Mutating a minibinder against Drosophila GH13090

The target is GH13090 from Drosophila: MASNQDKTPGHRQGAEEMMSSLLIRENFEQEVLKAHNSYRTRHNAPPLQLNEQLSKLSTDWAKYLLAKNRMEHRQNSGYGENIYMASGGNLTGTDAVTSWYNEIHQYNWQRPSFQSNTGHFTQVVWRSSTQLGVGFARRGNTIYVVCNYDPPGNFMNQFPENVHPPK

The starting binder is a 67-residue minibinder: MNVDDYKFVLEVSFRARGERYTLLFPTADDEITEEKIAEAIEKAKRVLADSFDPDEMTDFEVRVHEL

Here is the predicted structure of the unmutated complex.
């Protein structure tokens, strides 16, 4: 039968596991931020900055989506939002940003506007957005990634000034 | 995306290196055409181009889920 000594190593080990989880989360956030800002540079958009409170909101939603196995926007947050899900080995946070950005191939540069199939791309490069929240939730080989943006992008009358073509 | 709710999810799956991979592409599109299904397959290839040669990705399936 297991003994009571689990408390002593569990106490110190719990703090080390919490520090490891924070490091993993910080590395994931930086990976996603860097991917965004690489694409934004191509589109002459100012870099985003991570916002800790927004990342907590993103993480809470990613956990909800994973628990419910759903793809839906958070309601009434006041932020922009991109959502990604994938399953299989060796999947990364940069894959999420690549998925969102690759809608660029469907964007109509001759009539800049909201398009139902390019809204993830336009949010990634939206010039007026300045703050980024990054969250993820993982179970086995499945990952949900949520990004939130403040100010939100994709306002109908603001596409020409916020979505510039790539260099 | 900002205010528009997703209407469909395109579930793209394929085999590579002995495993099955799945990506979900949510969209606010009103309808899903064969061209949009073919583009979802190409999108998966582009997203994972750093992970796989296109020749490694086989047995593509697309399932369309209405929300």
């Amino acid at each position: 039968m297991a003994s009571n000594q689990d408390k002593t190593p569990g106490h110190r080990q719990g703090a080390e596991e919490m520090m490891s989880s924070l490091l993993i989360r910080e590395n994931f956030e930086q990976e996603v931020l860097k991917a965004h800002n690489s694409y934004r540079t191509r589109h002459n958009a100012p870099p985003l900055q991570l916002n800790e409170q927004l990342s907590k909101l993103s993480t809470d939603w990613a956990k909800y989506l994973l628990a419910k196995n759903r793809m839906e926007h958070r309601q009434n947050s006041g932020y922009g939002e991109n959502i990604y899900m994938a399953s299989g080995g060796n999947l990364t946070g940069t894959d999420a940003v690549t998925s969102w950005y690759n809608e660029i191939h469907q964007y109509n540069w001759q009539r800049p506007s909201f398009q139902s199939n390019t809204g993830h791309f336009t949010q990634v490069v939206w010039r007026s957005s300045t703050q980024l929240g990054v969250g993820f939730a993982r179970r086995g080989n499945t990952i949900y990634v949520v990004c939130n943006y403040d100010p939100p992008g994709n306002f109908m009358n603001q596409f020409p000034e916020n979505v510039h073509p790539p260099k | 995306m900002n205010v528009d709710d997703y209407k469909f999810v395109l579930e793209v799956s394929f085999r590579a290196r002995g495993e099955r991979y799945t990506l979900l592409f949510p969209t606010a599109d009103d309808e899903i055409t064969e061209e949009k299904i073919a583009e979802a397959i190409e999108k998966a290839k582009r997203v994972l181009a750093d992970s796989f040669d296109p020749d490694e990705m086989t047995d593509f399936e697309v399932r369309v889920h209405e929300l």

All structures and binding changes here are a computational model's predictions, not measurements.

The first mutant changes D to G at position 29, where the binder's loop aspartate hydrogen-bonds to the target's S116. Relative to the starting design, which serves as the reference, the result is a large predicted loss. The model finds no reliable way to place the binder. Glycine removes a hydrogen bond, but it also frees the backbone, which may unsettle the loop.

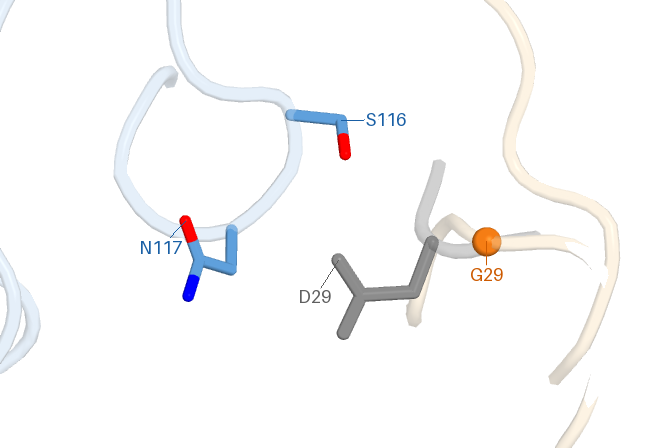
D to G at position 29 near the target's S116 and N117, with the old side chain gray, the new one orange and target residues blue. Dashes in these pictures mark polar contacts in a single prediction; a bond that most other predictions lack is treated as absent in the text.

Next comes L to Y at position 23, in the binder's second strand, where leucine only grazes the target's Y84, M85 and A86. Computed binding goes down sharply, and no convincing complex forms. The larger, more polar tyrosine may not fit where this strand meets the target's.

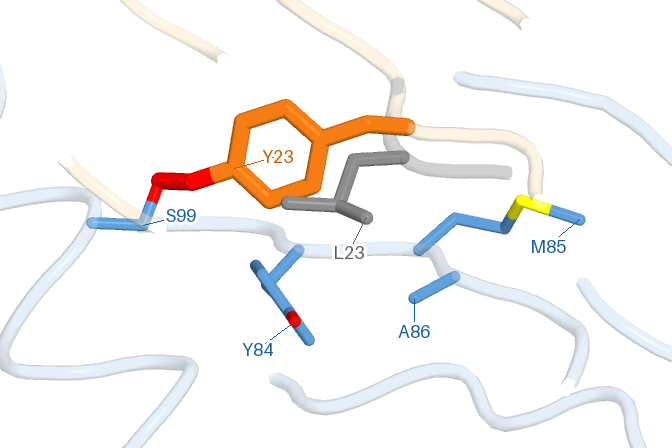
L to Y at position 23, with the target's Y84, M85, A86 and S99.

The binder's loop residue A28 rests against the target's S116 and shares a backbone hydrogen bond with it. With A to L at position 28, the binder is predicted to bind worse. Leucine keeps both interactions and reaches the target's F114, but the distant binder residue E19 loses its hydrogen bond to the backbone of the target's G89. The added bulk may shift the whole binder.

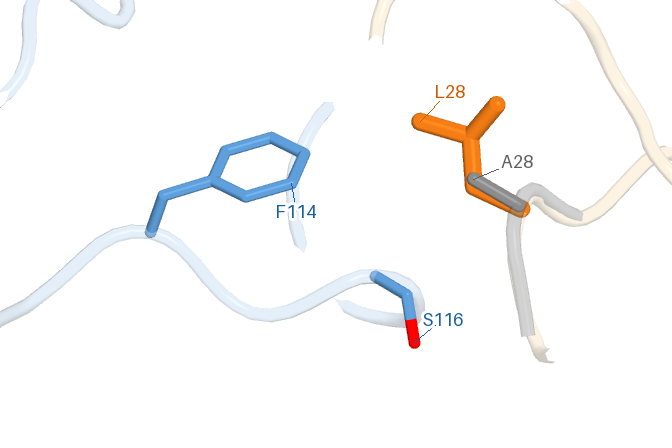
A to L at position 28, with the target's F114 and S116.

Y to H at position 21 replaces a second-strand tyrosine that lies against the target's G88 and G89. This mutant underperforms badly in silico, and its placement is uncertain. Glycines leave backbone exposed, and tyrosine's broad ring probably covers it better than a smaller, more polar histidine.

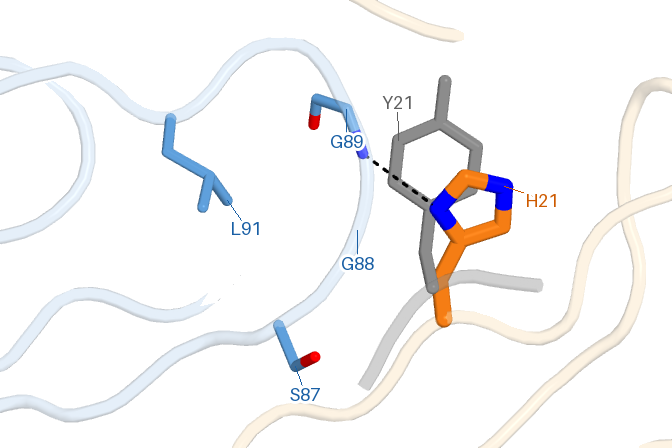
Y to H at position 21, with the target's S87, G88, G89 and L91.

A double mutant combines L to I at position 24 with L to E at position 67. The binder's L24 contacts the target's M71 and M85 and pairs with the M85 backbone, while the terminal L67 just brushes M71. The pair is predicted to bind much worse and gives no dependable complex. Branching close to the backbone could crowd the strand pairing, but the new charge could also be responsible.

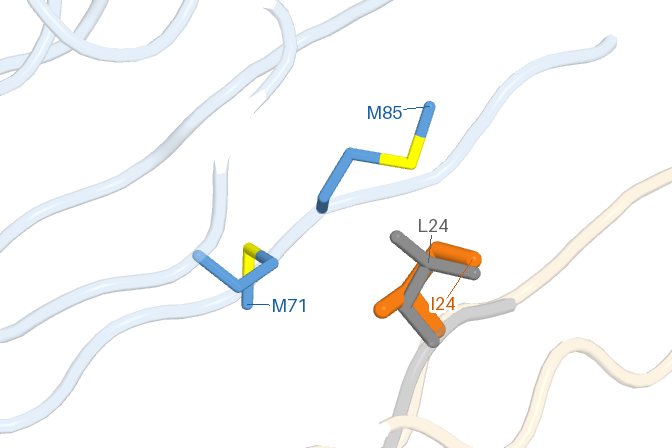
L to I at position 24, with the target's M71 and M85.

A to I at position 28 returns to the alanine that touches the target's S116 and bonds to its backbone. The outcome is a predicted loss. Isoleucine contacts the target's F114 and S116, but the backbone bond disappears, as does the bond from binder E19 to target G89. With leucine faring similarly, this position seems to suit a small residue.

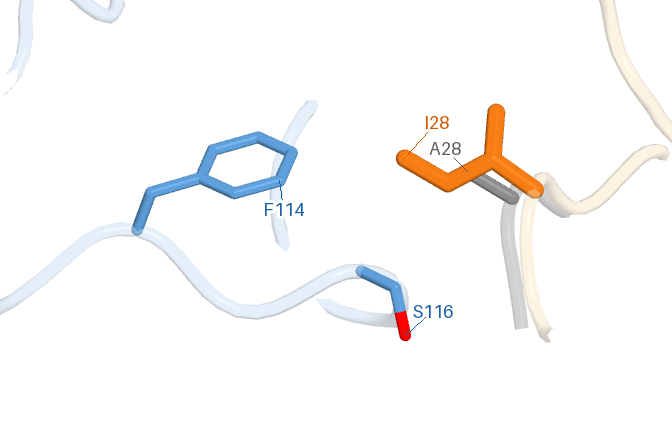
A to I at position 28, with the target's F114 and S116.

Another mutant pairs V to L at position 9 with T to S at position 27. V9, in the binder's first strand, sits against the target's M71, and T27, in the second, lightly touches S116 and N117. Computed binding falls steeply, leaving no trustworthy arrangement of the chains. Both mutations remove a beta-branched residue, a type that favors strands, so either might weaken the binder's sheet.

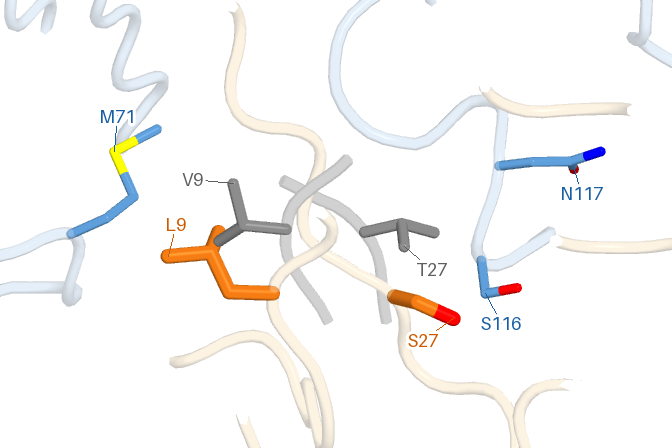
V to L at position 9 and T to S at position 27, with the target's M71, S116 and N117.

D to N at position 4 comes together with K to Y at position 43. The binder's loop residue D4 contacts the target's F114. Its helical K43 lies against the target's S99, bonds to that residue's backbone and forms a salt bridge with E103. The mutant underperforms in silico. N4 keeps F114 and adds a backbone hydrogen bond to the target's H73, while Y43 contacts N102 and E103 and bonds to the S99 and E103 backbones. The salt bridge is gone, but the loss cannot be assigned to either mutation.

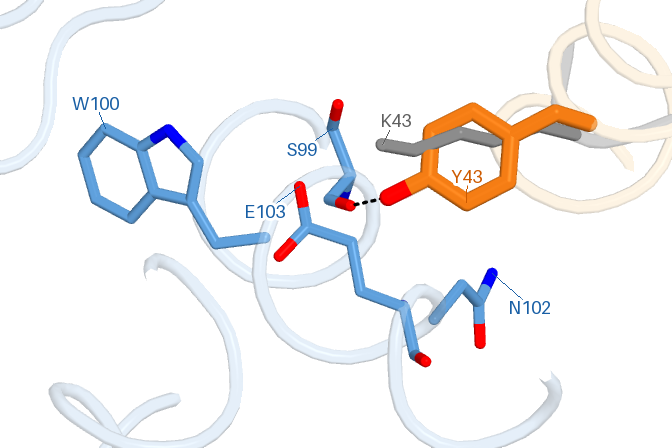
K to Y at position 43, with the target's S99, W100, N102 and E103.

L to A at position 24 trims the strand leucine that contacts the target's M71 and M85 and pairs with the M85 backbone. This brings a predicted gain, and the mutant becomes the reference. Alanine keeps the backbone bond and the contact with M85, and the neighboring binder residue L23 now settles against the target's A86. A smaller side chain plausibly lets the two strands sit closer.

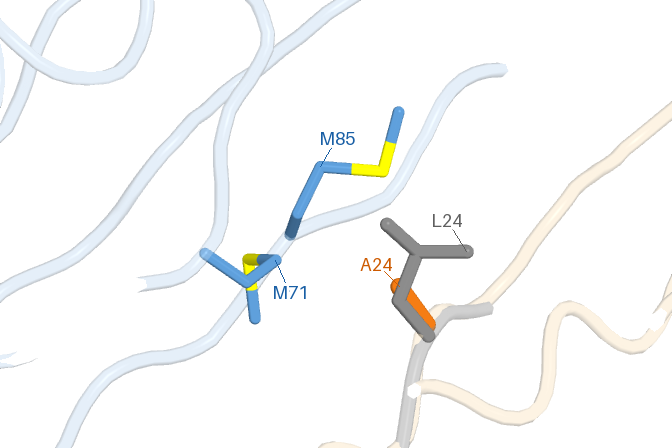
L to A at position 24, with the target's M71 and M85.

In the binder's helix, R46 hydrogen-bonds to the target's N102 and lies against N102 and H105. R to N at position 46 leaves computed binding essentially unchanged, so the reference stays. Asparagine only skims the target's T98 and N102, and the binder also loses contacts from K43 to target S99 and from Y6 to target I83. These interactions apparently contribute little.

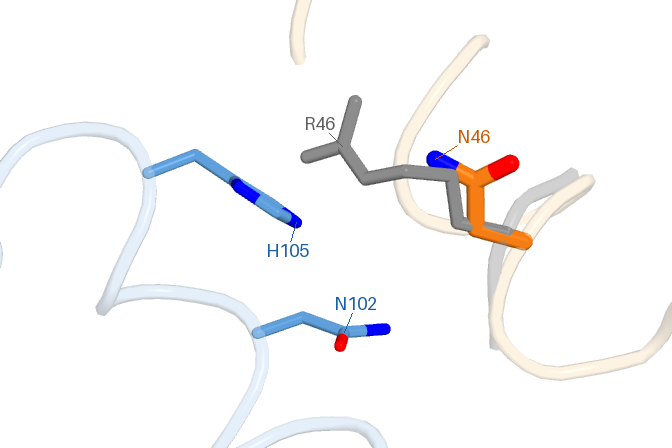
R to N at position 46, with the target's N102 and H105.

F to L at position 25 alters a second-strand residue that hardly reaches the target's S99. The binder is predicted to bind far worse. Leucine makes the same faint contact, while binder L23 shifts from the target's A86 to Y84 and binder V47 leaves the target's D95. These small changes hardly explain the drop, so phenylalanine may instead be supporting the binder's own fold.

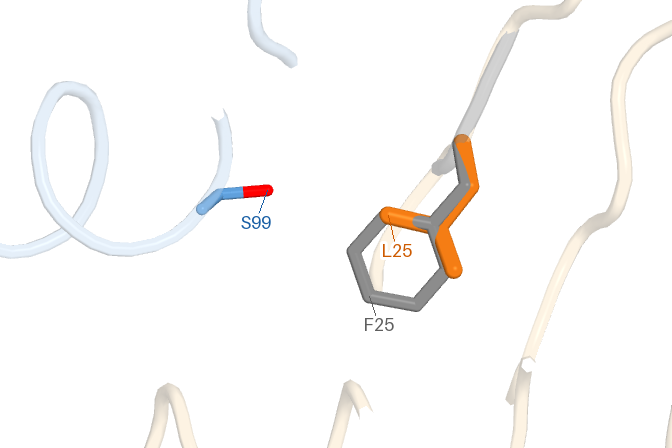
F to L at position 25, with the target's S99.

Both ends of the binder change with M to P at position 1 and L to R at position 67. M1 rests on the target's F155, and L67 is only just in contact with M71. Computed binding goes down. Proline still touches F155, while arginine bonds to the M71 backbone and forms a salt bridge with the target's E72, but also approaches the positively charged R70. Binder Y6 loses target I83 as well. Charge repulsion may offset the new bonds, though proline's role is not isolated.

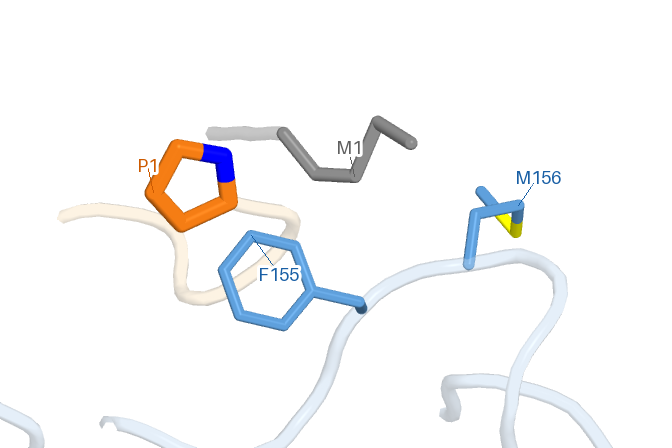
M to P at position 1, with the target's F155 and M156.

D to A at position 29 and K to G at position 43 remove the side chains that bond to the target's S116 and to its S99 and E103, respectively. The mutant performs about as well as the reference in silico and is not adopted. A29 and G43 merely graze the target's S116 and N102, and binder R46 loses its bond to N102. Neither the S116 side-chain bond nor the E103 salt bridge looks essential, which points to flexibility as the likelier problem with glycine at position 29.

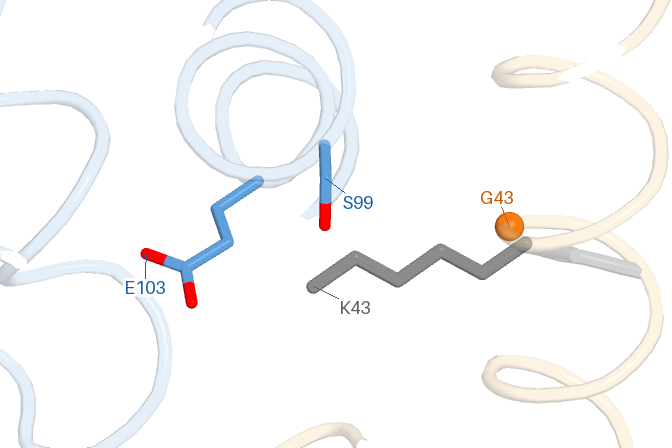
K to G at position 43, with the target's S99 and E103.

L to Y at position 48 enlarges a helix residue that lightly touches the target's L91 and D95. A large predicted loss follows. Tyrosine bonds to the backbone of the target's G88, and binder Y6 and L23 gain interactions with the target's H73 and Y84. However, Y6 leaves target I83 and binder K43 leaves target S99. The ring may wedge the helix out of position despite its new bond.

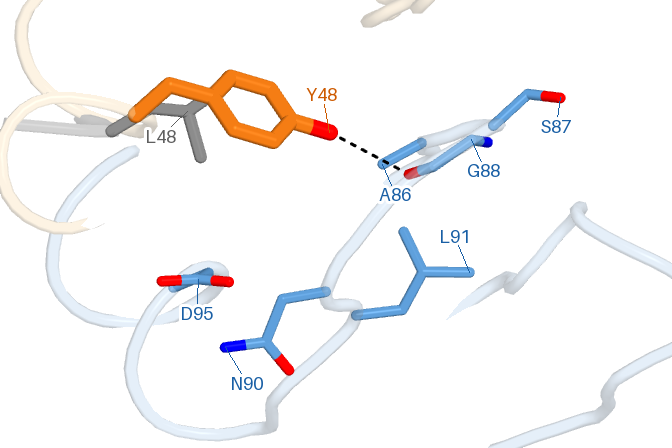
L to Y at position 48, with target residues including G88, L91 and D95.

F to Y at position 25 is combined with P to A at position 26. In this stretch of binder strand, F25 has marginal contact with the target's S99, and P26 sits against M71. Computed binding drops a long way. Both new residues keep the old contacts, which therefore offer no explanation. The earlier leucine result makes position 25 a suspect, since a buried hydroxyl could disturb the fold, but the alanine may contribute.

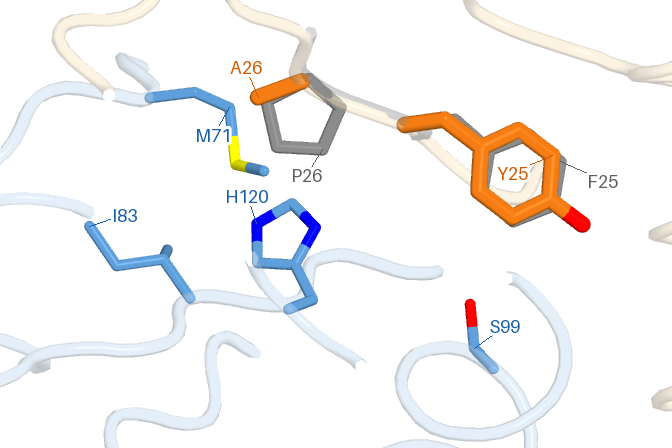
F to Y at position 25 and P to A at position 26, with the target's M71, I83, S99 and H120.

M to E at position 1 puts a charge in place of the methionine resting on the target's F155. Predicted binding holds roughly level, and the reference is retained. Glutamate makes no lasting contact, suggesting that the first side chain adds little in this design.

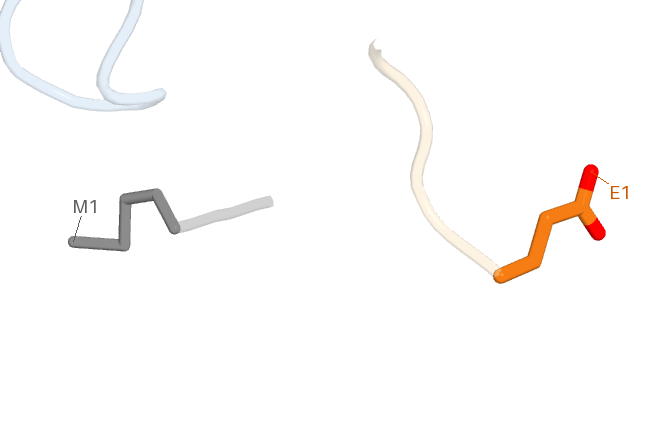
M to E at position 1, with the old binder laid onto the new pose and no target residue close enough to draw.

N to R at position 2 is paired with P to E at position 26. In the current reference, the binder's N2 has no persistent target contact, and P26 lies against the target's M71. The mutant is predicted to bind much better and becomes the reference. R2 bonds to the backbone of the target's Y79 and lies along P152 and F155. Binder M1 and V3 now pair with the backbones of the target's M156 and N154, and V3 also contacts M156. E26 keeps M71, touches the target's H73 and hydrogen-bonds to H73 and H120. Binder Y6 gives up target I83 and its former bond to H120, and binder K43 its bond to target S99. Arginine may anchor the N-terminus while glutamate supplies acceptors for the histidines, but their shares of the gain cannot be separated.

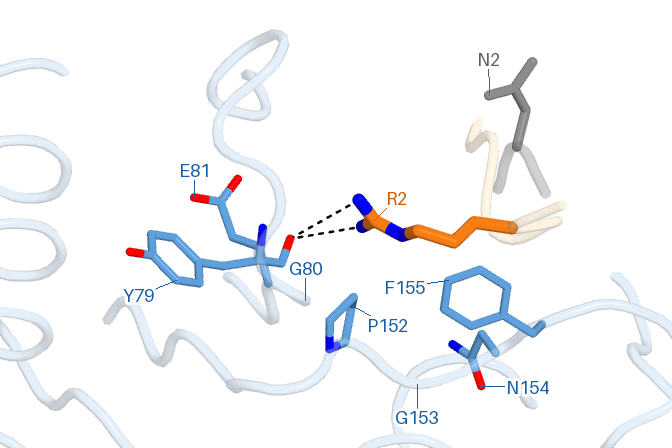
N to R at position 2, with target residues including Y79, P152, N154 and F155.

D to V at position 4 accompanies R to F at position 46. The binder's D4 now contacts the target's F114 and N154 and hydrogen-bonds to N154, while R46 bonds to N102 and touches H105. This mutant underperforms the reference in silico. V4 keeps its contacts, F46 rests on the target's T98 and N102, and neither retains the hydrogen bond. Binder V47 shifts from the target's N102 toward D95 and T98, Y21 leaves target L91, and Y6 regains a bond to target H120. Because asparagine was tolerated at position 46, the lost N154 bond or the phenylalanine's bulk seems the likelier cause.

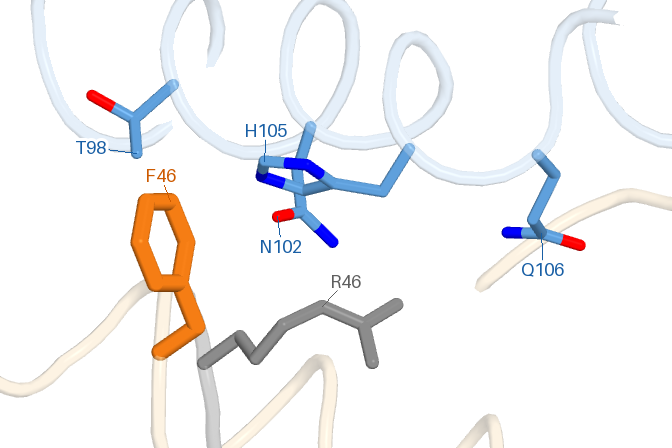
R to F at position 46, with the target's T98, N102, H105 and Q106.

The best design carries N to R at position 2, L to A at position 24 and P to E at position 26. It has a confidently modelled interface and a large predicted gain over the start.

Its sequence is: MRVDDYKFVLEVSFRARGERYTLAFETADDEITEEKIAEAIEKAKRVLADSFDPDEMTDFEVRVHEL

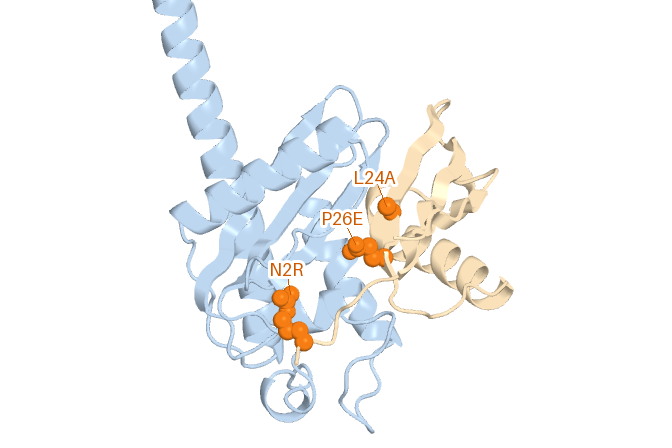
The final complex, with the target pale blue, the binder pale orange and the side chains that differ from the start as orange spheres.

For this target, the predictions favor a binder strand that pairs through positions 22 and 24 with the target's S87 and M85. Along that strand they favor tyrosine at 21 over the target's glycine loop, leucine at 23, a small alanine at 24 and phenylalanine at 25, probably for the fold. Arginine at 2 and glutamate at 26 are favored as a pair, with the N-terminus bonded along the target's N154 to M156 and the glutamate facing H73 and H120. Aspartate at 4 and the beta-branched residues at 9 and 27 are prudent to keep, although none was changed alone.

The binder's polar side chains at 29, 43 and 46 appear more negotiable. The predictions argue against bulky residues at 28, glycine at 29, histidine at 21, replacing F25, and tyrosine at 23 or 48. Close backbone pairing and side chains that fit the available space seem to matter more to computed binding than simply adding contacts.